Designing a minibinder against a GspG-domain protein

How can a small protein satisfy the backbone hydrogen bonds of an exposed strand, accommodate the charges along it, and cover the hydrophobic helical surface next door? That is the problem posed by this site on the type II secretion system protein GspG C-terminal domain-containing protein from Candidatus Sungbacteria. All structures here are predictions, and all binding outcomes are computed from them rather than measured.

Target sequence: MLVTGIASVFSLSLQAIANVSVSKNKLVAINLAQEGIELVRQIRDTNEIKGIAWDTGFFPAGCGVGNETDASGLTIPNLTPYSPGRYIKYPDDKGLYSYDSGSDTIFKRQIIVEKPACGGSWPRGDVDNDNEVHIVSTVFWNEKSVAKSVKLEEVLYNWK

Starting minibinder, 92 residues: SKFDLHIRLEPKPNGDRVITITLTLPASDVKVVKRMEKMLRSTAKAVNEDDDEDDRIDVEVKKGKDEVEFKAKMKSPKNALLVIRNILKVSD

Modelled complex:
Amino acid sequence: MLVTGIASVFSLSLQAIANVSVSKNKLVAINLAQEGIELVRQIRDTNEIKGIAWDTGFFPAGCGVGNETDASGLTIPNLTPYSPGRYIKYPDDKGLYSYDSGSDTIFKRQIIVEKPACGGSWPRGDVDNDNEVHIVSTVFWNEKSVAKSVKLEEVLYNWK
Amino acid sequence: SKFDLHIRLEPKPNGDRVITITLTLPASDVKVVKRMEKMLRSTAKAVNEDDDEDDRIDVEVKKGKDEVEFKAKMKSPKNALLVIRNILKVSD
Repeated sequence: MLVTGIASVFSLSLQAIANVSVSKNKLVAINLAQEGIELVRQIRDTNEIKGIAWDTGFFPAGCGVGNETDASGLTIPNLTPYSPGRYIKYPDDKGLYSYDSGSDTIFKRQIIVEKPACGGSWPRGDVDNDNEVHIVSTVFWNEKSVAKSVKLEEVLYNWK
Repeated sequence: SKFDLHIRLEPKPNGDRVITITLTLPASDVKVVKRMEKMLRSTAKAVNEDDDEDDRIDVEVKKGKDEVEFKAKMKSPKNALLVIRNILKVSD
């Protein structure tokens, strides 16, 4: 199987899910949560190109502390501390979700990056503190005052 | 009615990857809960018919007073996509 991560699974699933009559909000939430994981991967990939530590910028508010991002079509996003519930906006000038322009959506997104040394619960017992992180990307929204969420979790590895 | 969907990729030391899909619904959504359980168990039964260890879906349902938790585990991304698609189709 050439598909190696949860983000790759959801990239393929957009086409399959679009052929099914489903709630728009749930599909958007899955895609926004997937974007949260992909943004952390892009930060890692940029760090490797720059020749700096692969996890630079993963912990702006501390390990295991919640983050947001500002996504830009022209730049690699930074993780920033999770402000109390900024709504993602849509559309920007490229027709994308961002924090820069457009109208508030109903969605908020929190991204947590953890290392084993953060002291949190870890899915595996034999983890490598130097070469892996756990990414948790959660999208929250309300429908008729009822809370809903989608959470995606994935382990991201250092390139070698 | 609450809808909490949690998808986790868990790598194993032997190189395998386990995908866990957990869906939590209110127990009060009786029709949706019933359809969801039937769909998940039927999906797993169809996939598991071939007795291929790498192409299995394991389903567990935990029914509590206020919430019902559906948990599906699989190794194949194809099966994860199938389960997610079917969850979205059945869900409100």

The binder's first strand pairs with target residues Ser149 to Glu153, while its second helix rests against the target's helices and a loop. Substitutions are always in the binder, and each mutant is compared with the parent, the best design so far.

What does Lys63Arg + Lys89Arg do? Predicted affinity is about the same, and the parent stays. Binder position 63, in the third strand, makes no lasting target contact as lysine or arginine. On the second helix, Arg89 rests against target Val20, which lysine only grazes, without evident benefit.

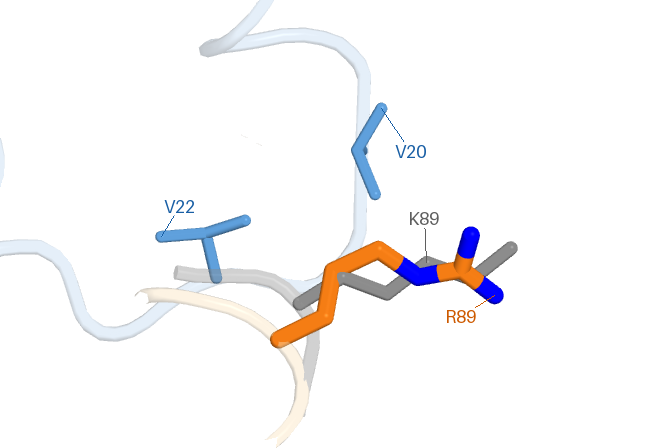
Lys89Arg, with the old side chain gray, the new one orange, and target Val20 and Val22 blue. Only one of the repeated predictions is pictured each time, with dashes for its possible hydrogen bonds; some don't hold up in repeat predictions, and the text doesn't count them.

How does His6Glu + Lys89Phe fare? It is predicted to bind far worse, with no reliable placement on the target. The parent's His6, in the first strand, lies against target Lys151 and hydrogen-bonds to target Glu153. Glutamate may repel Glu153, although the phenylalanine could also contribute.

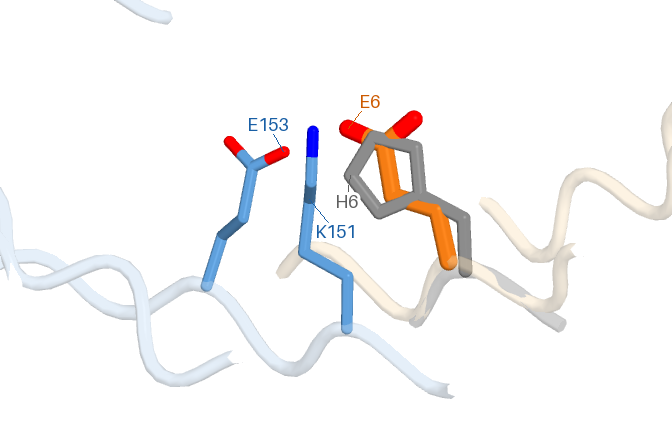
His6Glu beside target Lys151 and Glu153.

What happens with Phe3Trp + Leu88Gln? Predicted affinity is lower. The binder's Trp3 adds contact with target Trp141 and a backbone hydrogen bond to target Ala147. On the helix, however, Gln88 loses leucine's packing against target Val22, Lys26 and Ile30, which plausibly outweighs those additions.

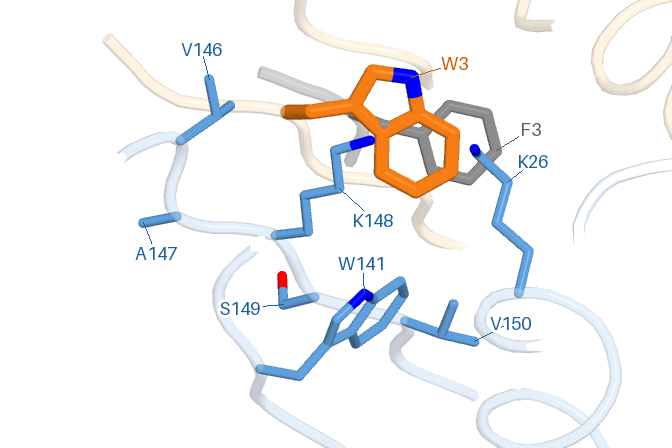
Phe3Trp among target Lys26, Trp141, Ala147 and Lys148.

What about His6Gln + Arg8His? This mutant is predicted to bind far worse, and its position on the target is uncertain. Both original strand residues touch target Glu153, so replacing them together may remove the polar partners that suit this acid.

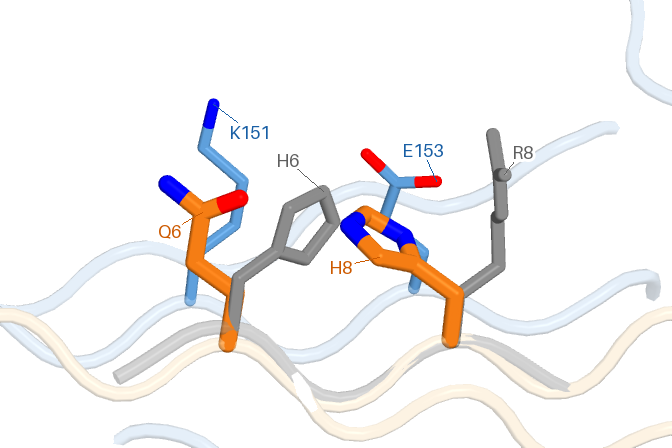
His6Gln + Arg8His overlaid on the parent's pose, near target Lys151 and Glu153.

How does Leu81Thr + Ile84Val perform? Predicted affinity is essentially unchanged, so the parent is kept. The binder's Thr81 hydrogen-bonds to the backbone of target Ser13, and its Val84 touches target Ile17 instead of Phe10. New contacts may compensate for the smaller side chains on this stretch of helix.

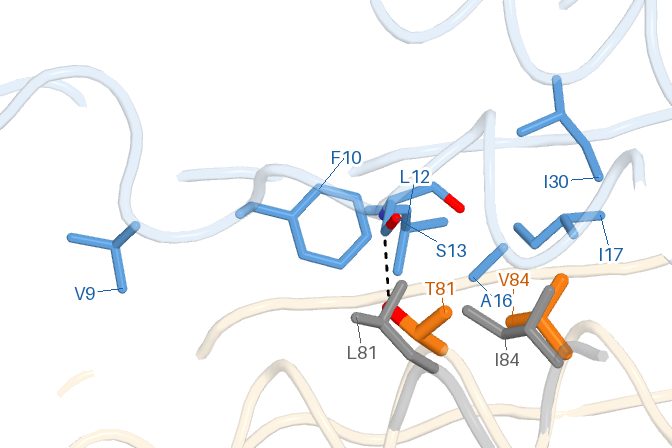
Leu81Thr + Ile84Val with target Phe10, Ser13 and Ile17.

What follows from Leu5Phe + Pro11Ala? Predicted affinity is far lower, and no dependable complex emerges. The parent's Leu5 makes backbone hydrogen bonds to target Ser149 and Lys151, while its Pro11 sits against target Arg124 and Val155. A bulky ring might disturb the strand pairing, but the two effects are not separated.

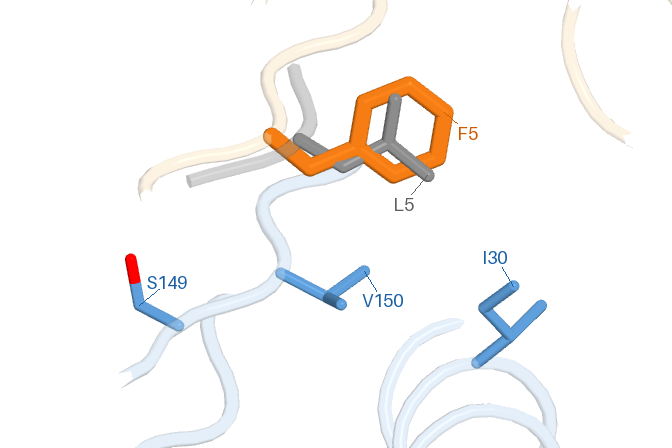
Leu5Phe near target Ile30, Ser149 and Val150.

How does Lys2Asp + Ile7Tyr compare? It is predicted to bind far worse and cannot be placed with confidence. The parent's Lys2 hardly reaches the target, whereas its Ile7 nestles among target Ile6, Phe10 and Leu152. Tyrosine, larger and more polar, probably fits that hydrophobic cluster poorly, though it is not tested alone.

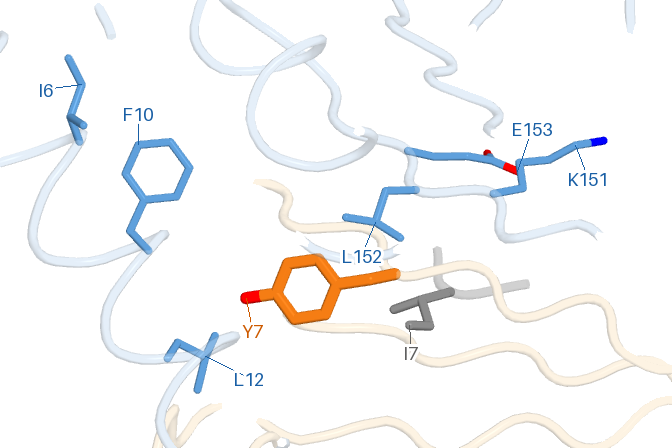
Ile7Tyr among target Ile6, Phe10 and Leu152.

What is the effect of Arg8Leu + Pro11Ala? Predicted affinity is lower. The binder's Leu8 touches target Pro123 and Glu153 but offers the acid no positive charge. Its Ala11 trades proline's packing for a backbone hydrogen bond to target Tyr157. Either loss could matter.

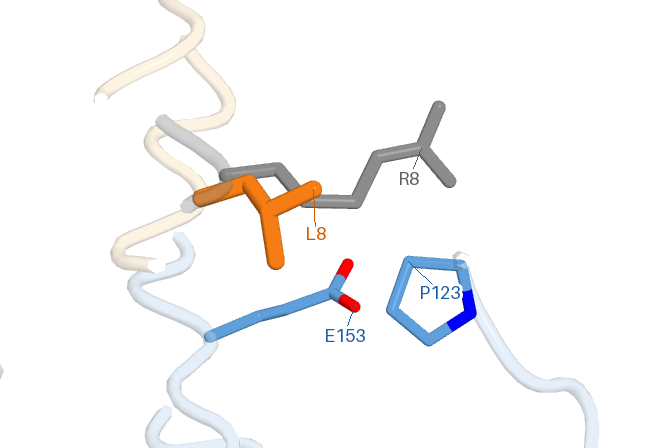
Arg8Leu beside target Pro123 and Glu153.

Where does Arg17Gln + Asp92Ile land? It is predicted to bind about as well as the parent, which stays. In the binder's second strand, Gln17 loosens contact with target Thr4, while the terminal Ile92 settles against target Val22. These peripheral changes may be minor or may cancel.

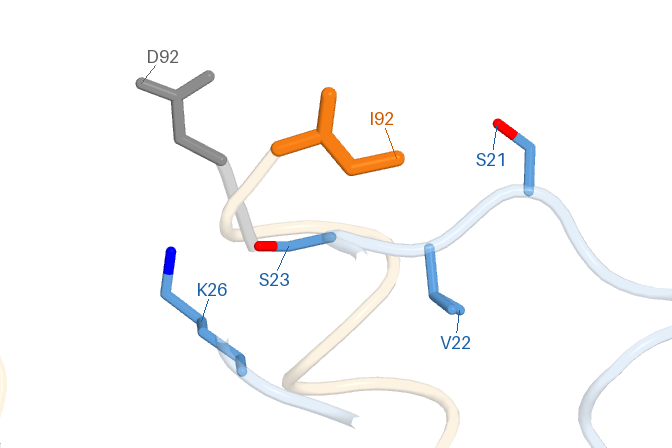
Asp92Ile near target Val22, Ser23 and Lys26.

What comes of Leu81Gln + Leu88Lys? Predicted affinity is much lower, with no trustworthy bound arrangement. Two target-facing leucines on the helix become polar, which likely costs hydrophobic packing. The new lysine would also bring a positive charge close to target Lys26.

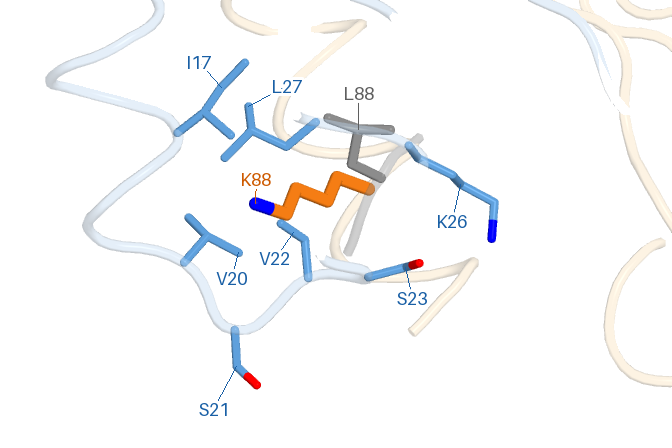
Leu88Lys overlaid on the parent's pose, near target Val22, Lys26 and Leu27.

And His6Asp + Ser91Leu? This mutant is predicted to bind far worse, and its placement is unresolved. The parent's Ser91 only brushes target Lys26, while aspartate at binder position 6 would face target Glu153. Every His6 replacement, including neutral glutamine, accompanies a large drop, suggesting that histidine's own contacts matter, although none is isolated.

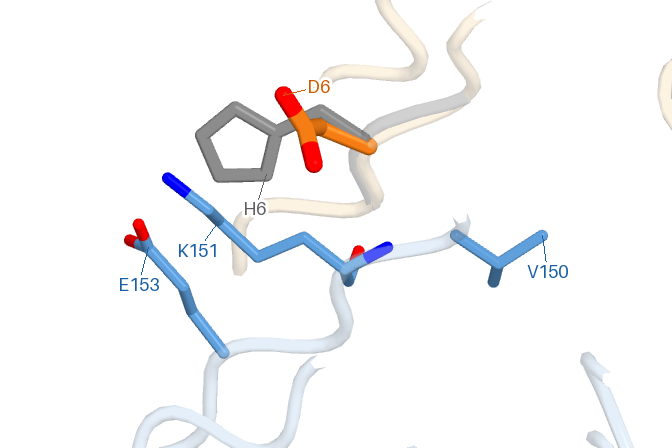
His6Asp overlaid on the parent's pose, beside target Lys151 and Glu153.

How does Phe3Tyr + Arg8Asn turn out? Predicted affinity is lower. The binder's Tyr3 keeps the packing against target Lys26 and Lys148, its Asn8 hydrogen-bonds to target Glu153, and more contacts appear elsewhere. The contacts do not explain the decline, though losing arginine's charge might.

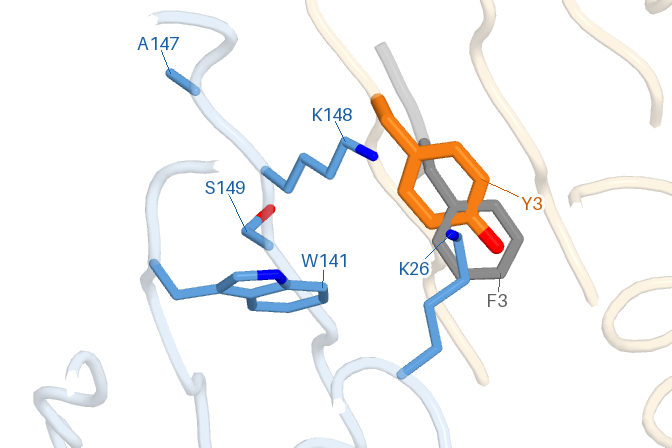
Phe3Tyr with target Lys26, Trp141 and Lys148.

What does Leu5Val + Leu81Ala bring? It is predicted to bind much worse. Yet the binder's Val5 retains the backbone bonds to target Ser149 and Lys151, and its Ala81 touches target Leu12 and Ser13. The contacts offer no clear cause; smaller side chains may leave the structure underfilled.

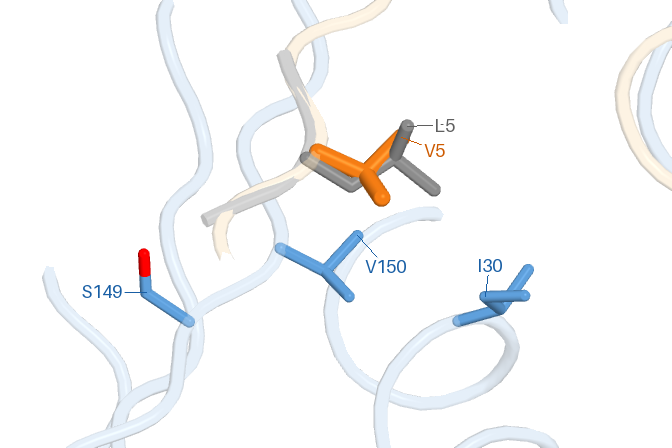
Leu5Val near target Ile30, Ser149 and Val150.

How does Leu81Pro + Leu88Val fare? Predicted affinity is far lower, and no binding mode can be assigned reliably. Proline lacks the backbone hydrogen that a helix needs and may distort the binder's second helix. The shorter valine may also fall short of target Val22, Lys26 and Ile30, which leucine reaches.

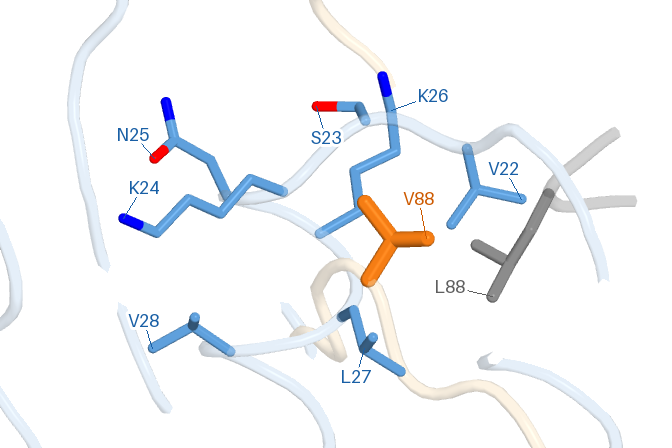
Leu88Val overlaid on the parent's pose, near target Val22, Lys26 and Leu27.

What about Leu5Val + Ser91Gly? It is predicted to bind far worse. Strand pairing persists and the binder's Gly91 backbone hydrogen-bonds to target Lys26, but its Leu88 loses contact with target Ile30. Glycine may loosen the helix, though large drops in all mutants lacking Leu5 suggest that this leucine's shape matters.

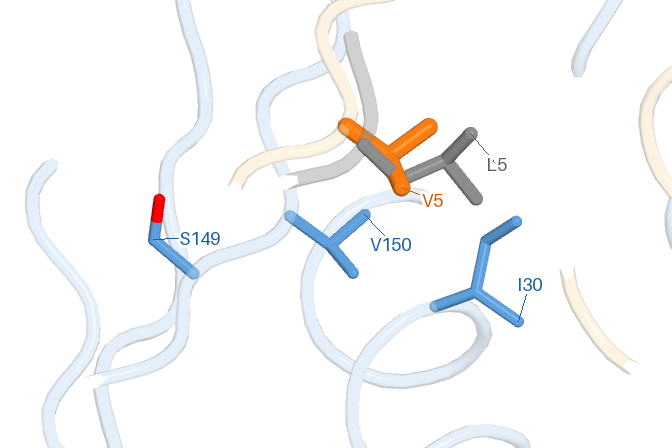
Leu5Val with target Ile30, Ser149 and Val150.

What happens with Asp4Glu + Arg17Gln? Predicted affinity is higher, and this mutant becomes the parent. In the binder's first strand, Glu4 only grazes target Ser149, to which aspartate hydrogen-bonds, while Phe3 gains a backbone hydrogen bond to target Ala147. Binder Gln17 leaves target Thr4 and brushes target Ile6. Longer strand pairing may help, but the same bond appears in mutants predicted to bind worse, so the contacts do not settle the cause.

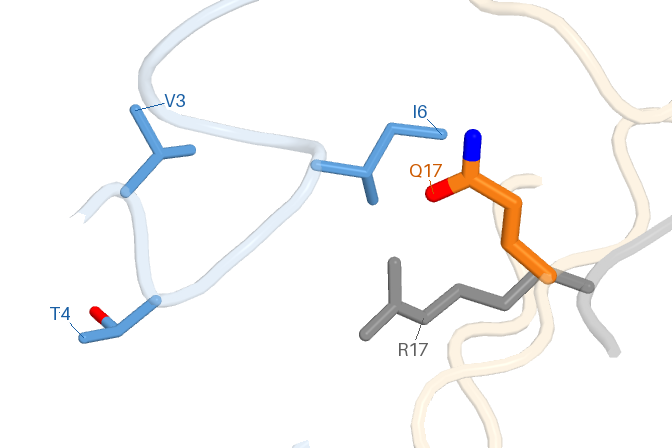
Arg17Gln near target Val3, Thr4 and Ile6.

What does Phe3Glu + Asn79Val do? It is predicted to bind better than the new parent, and both substitutions are kept. Where phenylalanine lies against target Lys26 and Lys148, the binder's Glu3 forms salt bridges with both and preserves the backbone pairing. Binder Ser1 gains a backbone bond to target Ala147 and binder Glu4 hydrogen-bonds to target Ser149, while binder Asp92 lets go of target Ser23 and Lys26. Position 79, on the second helix, makes no lasting target contact before or after. Charge pairing is thus the likelier explanation, although an indirect effect of the valine is not excluded.

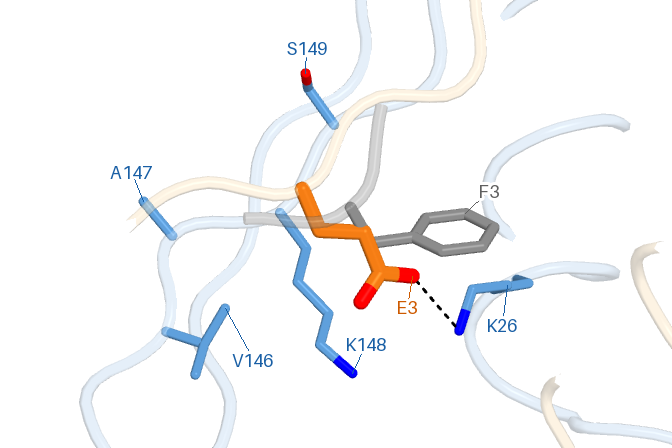
Phe3Glu with target Lys26, Ala147, Lys148 and Ser149.

Which design is best overall? It carries Phe3Glu + Asp4Glu + Arg17Gln + Asn79Val and is predicted to bind far better than the starting minibinder, with a confidently modelled interface.

Final sequence: SKEELHIRLEPKPNGDQVITITLTLPASDVKVVKRMEKMLRSTAKAVNEDDDEDDRIDVEVKKGKDEVEFKAKMKSPKVALLVIRNILKVSD

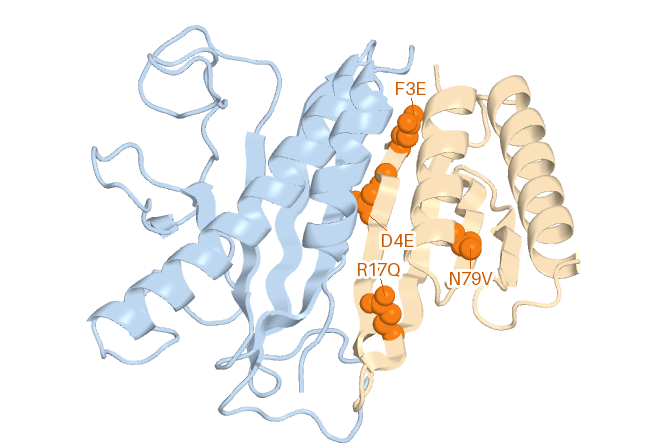
The final complex, with the target pale blue, the binder pale orange, and the side chains that differ from the start as orange spheres.

What does this target want from a binder? The predictions favor a strand whose backbone pairs with target Ala147 to Glu153 and whose side chains complement the nearby charges. In the final model, binder Glu3 meets target Lys26 and Lys148, binder Glu4 meets target Lys151, and binder His6 and Arg8 engage target Glu153. They also favor keeping leucine at binder position 5 and isoleucine at 7, the latter against target Phe10 and Leu152. On the helix, binder Leu81 and Ile84 cover target Phe10, though threonine and valine together are tolerated there, and binder Leu88 covers target Val22, Lys26 and Ile30.

The predictions disfavor replacing His6, removing the positive charge at 8, resizing Leu5, putting tyrosine at 7 or proline at 81, and making position 88 shorter or polar. Because every mutant carries two substitutions, each of these preferences remains an inference.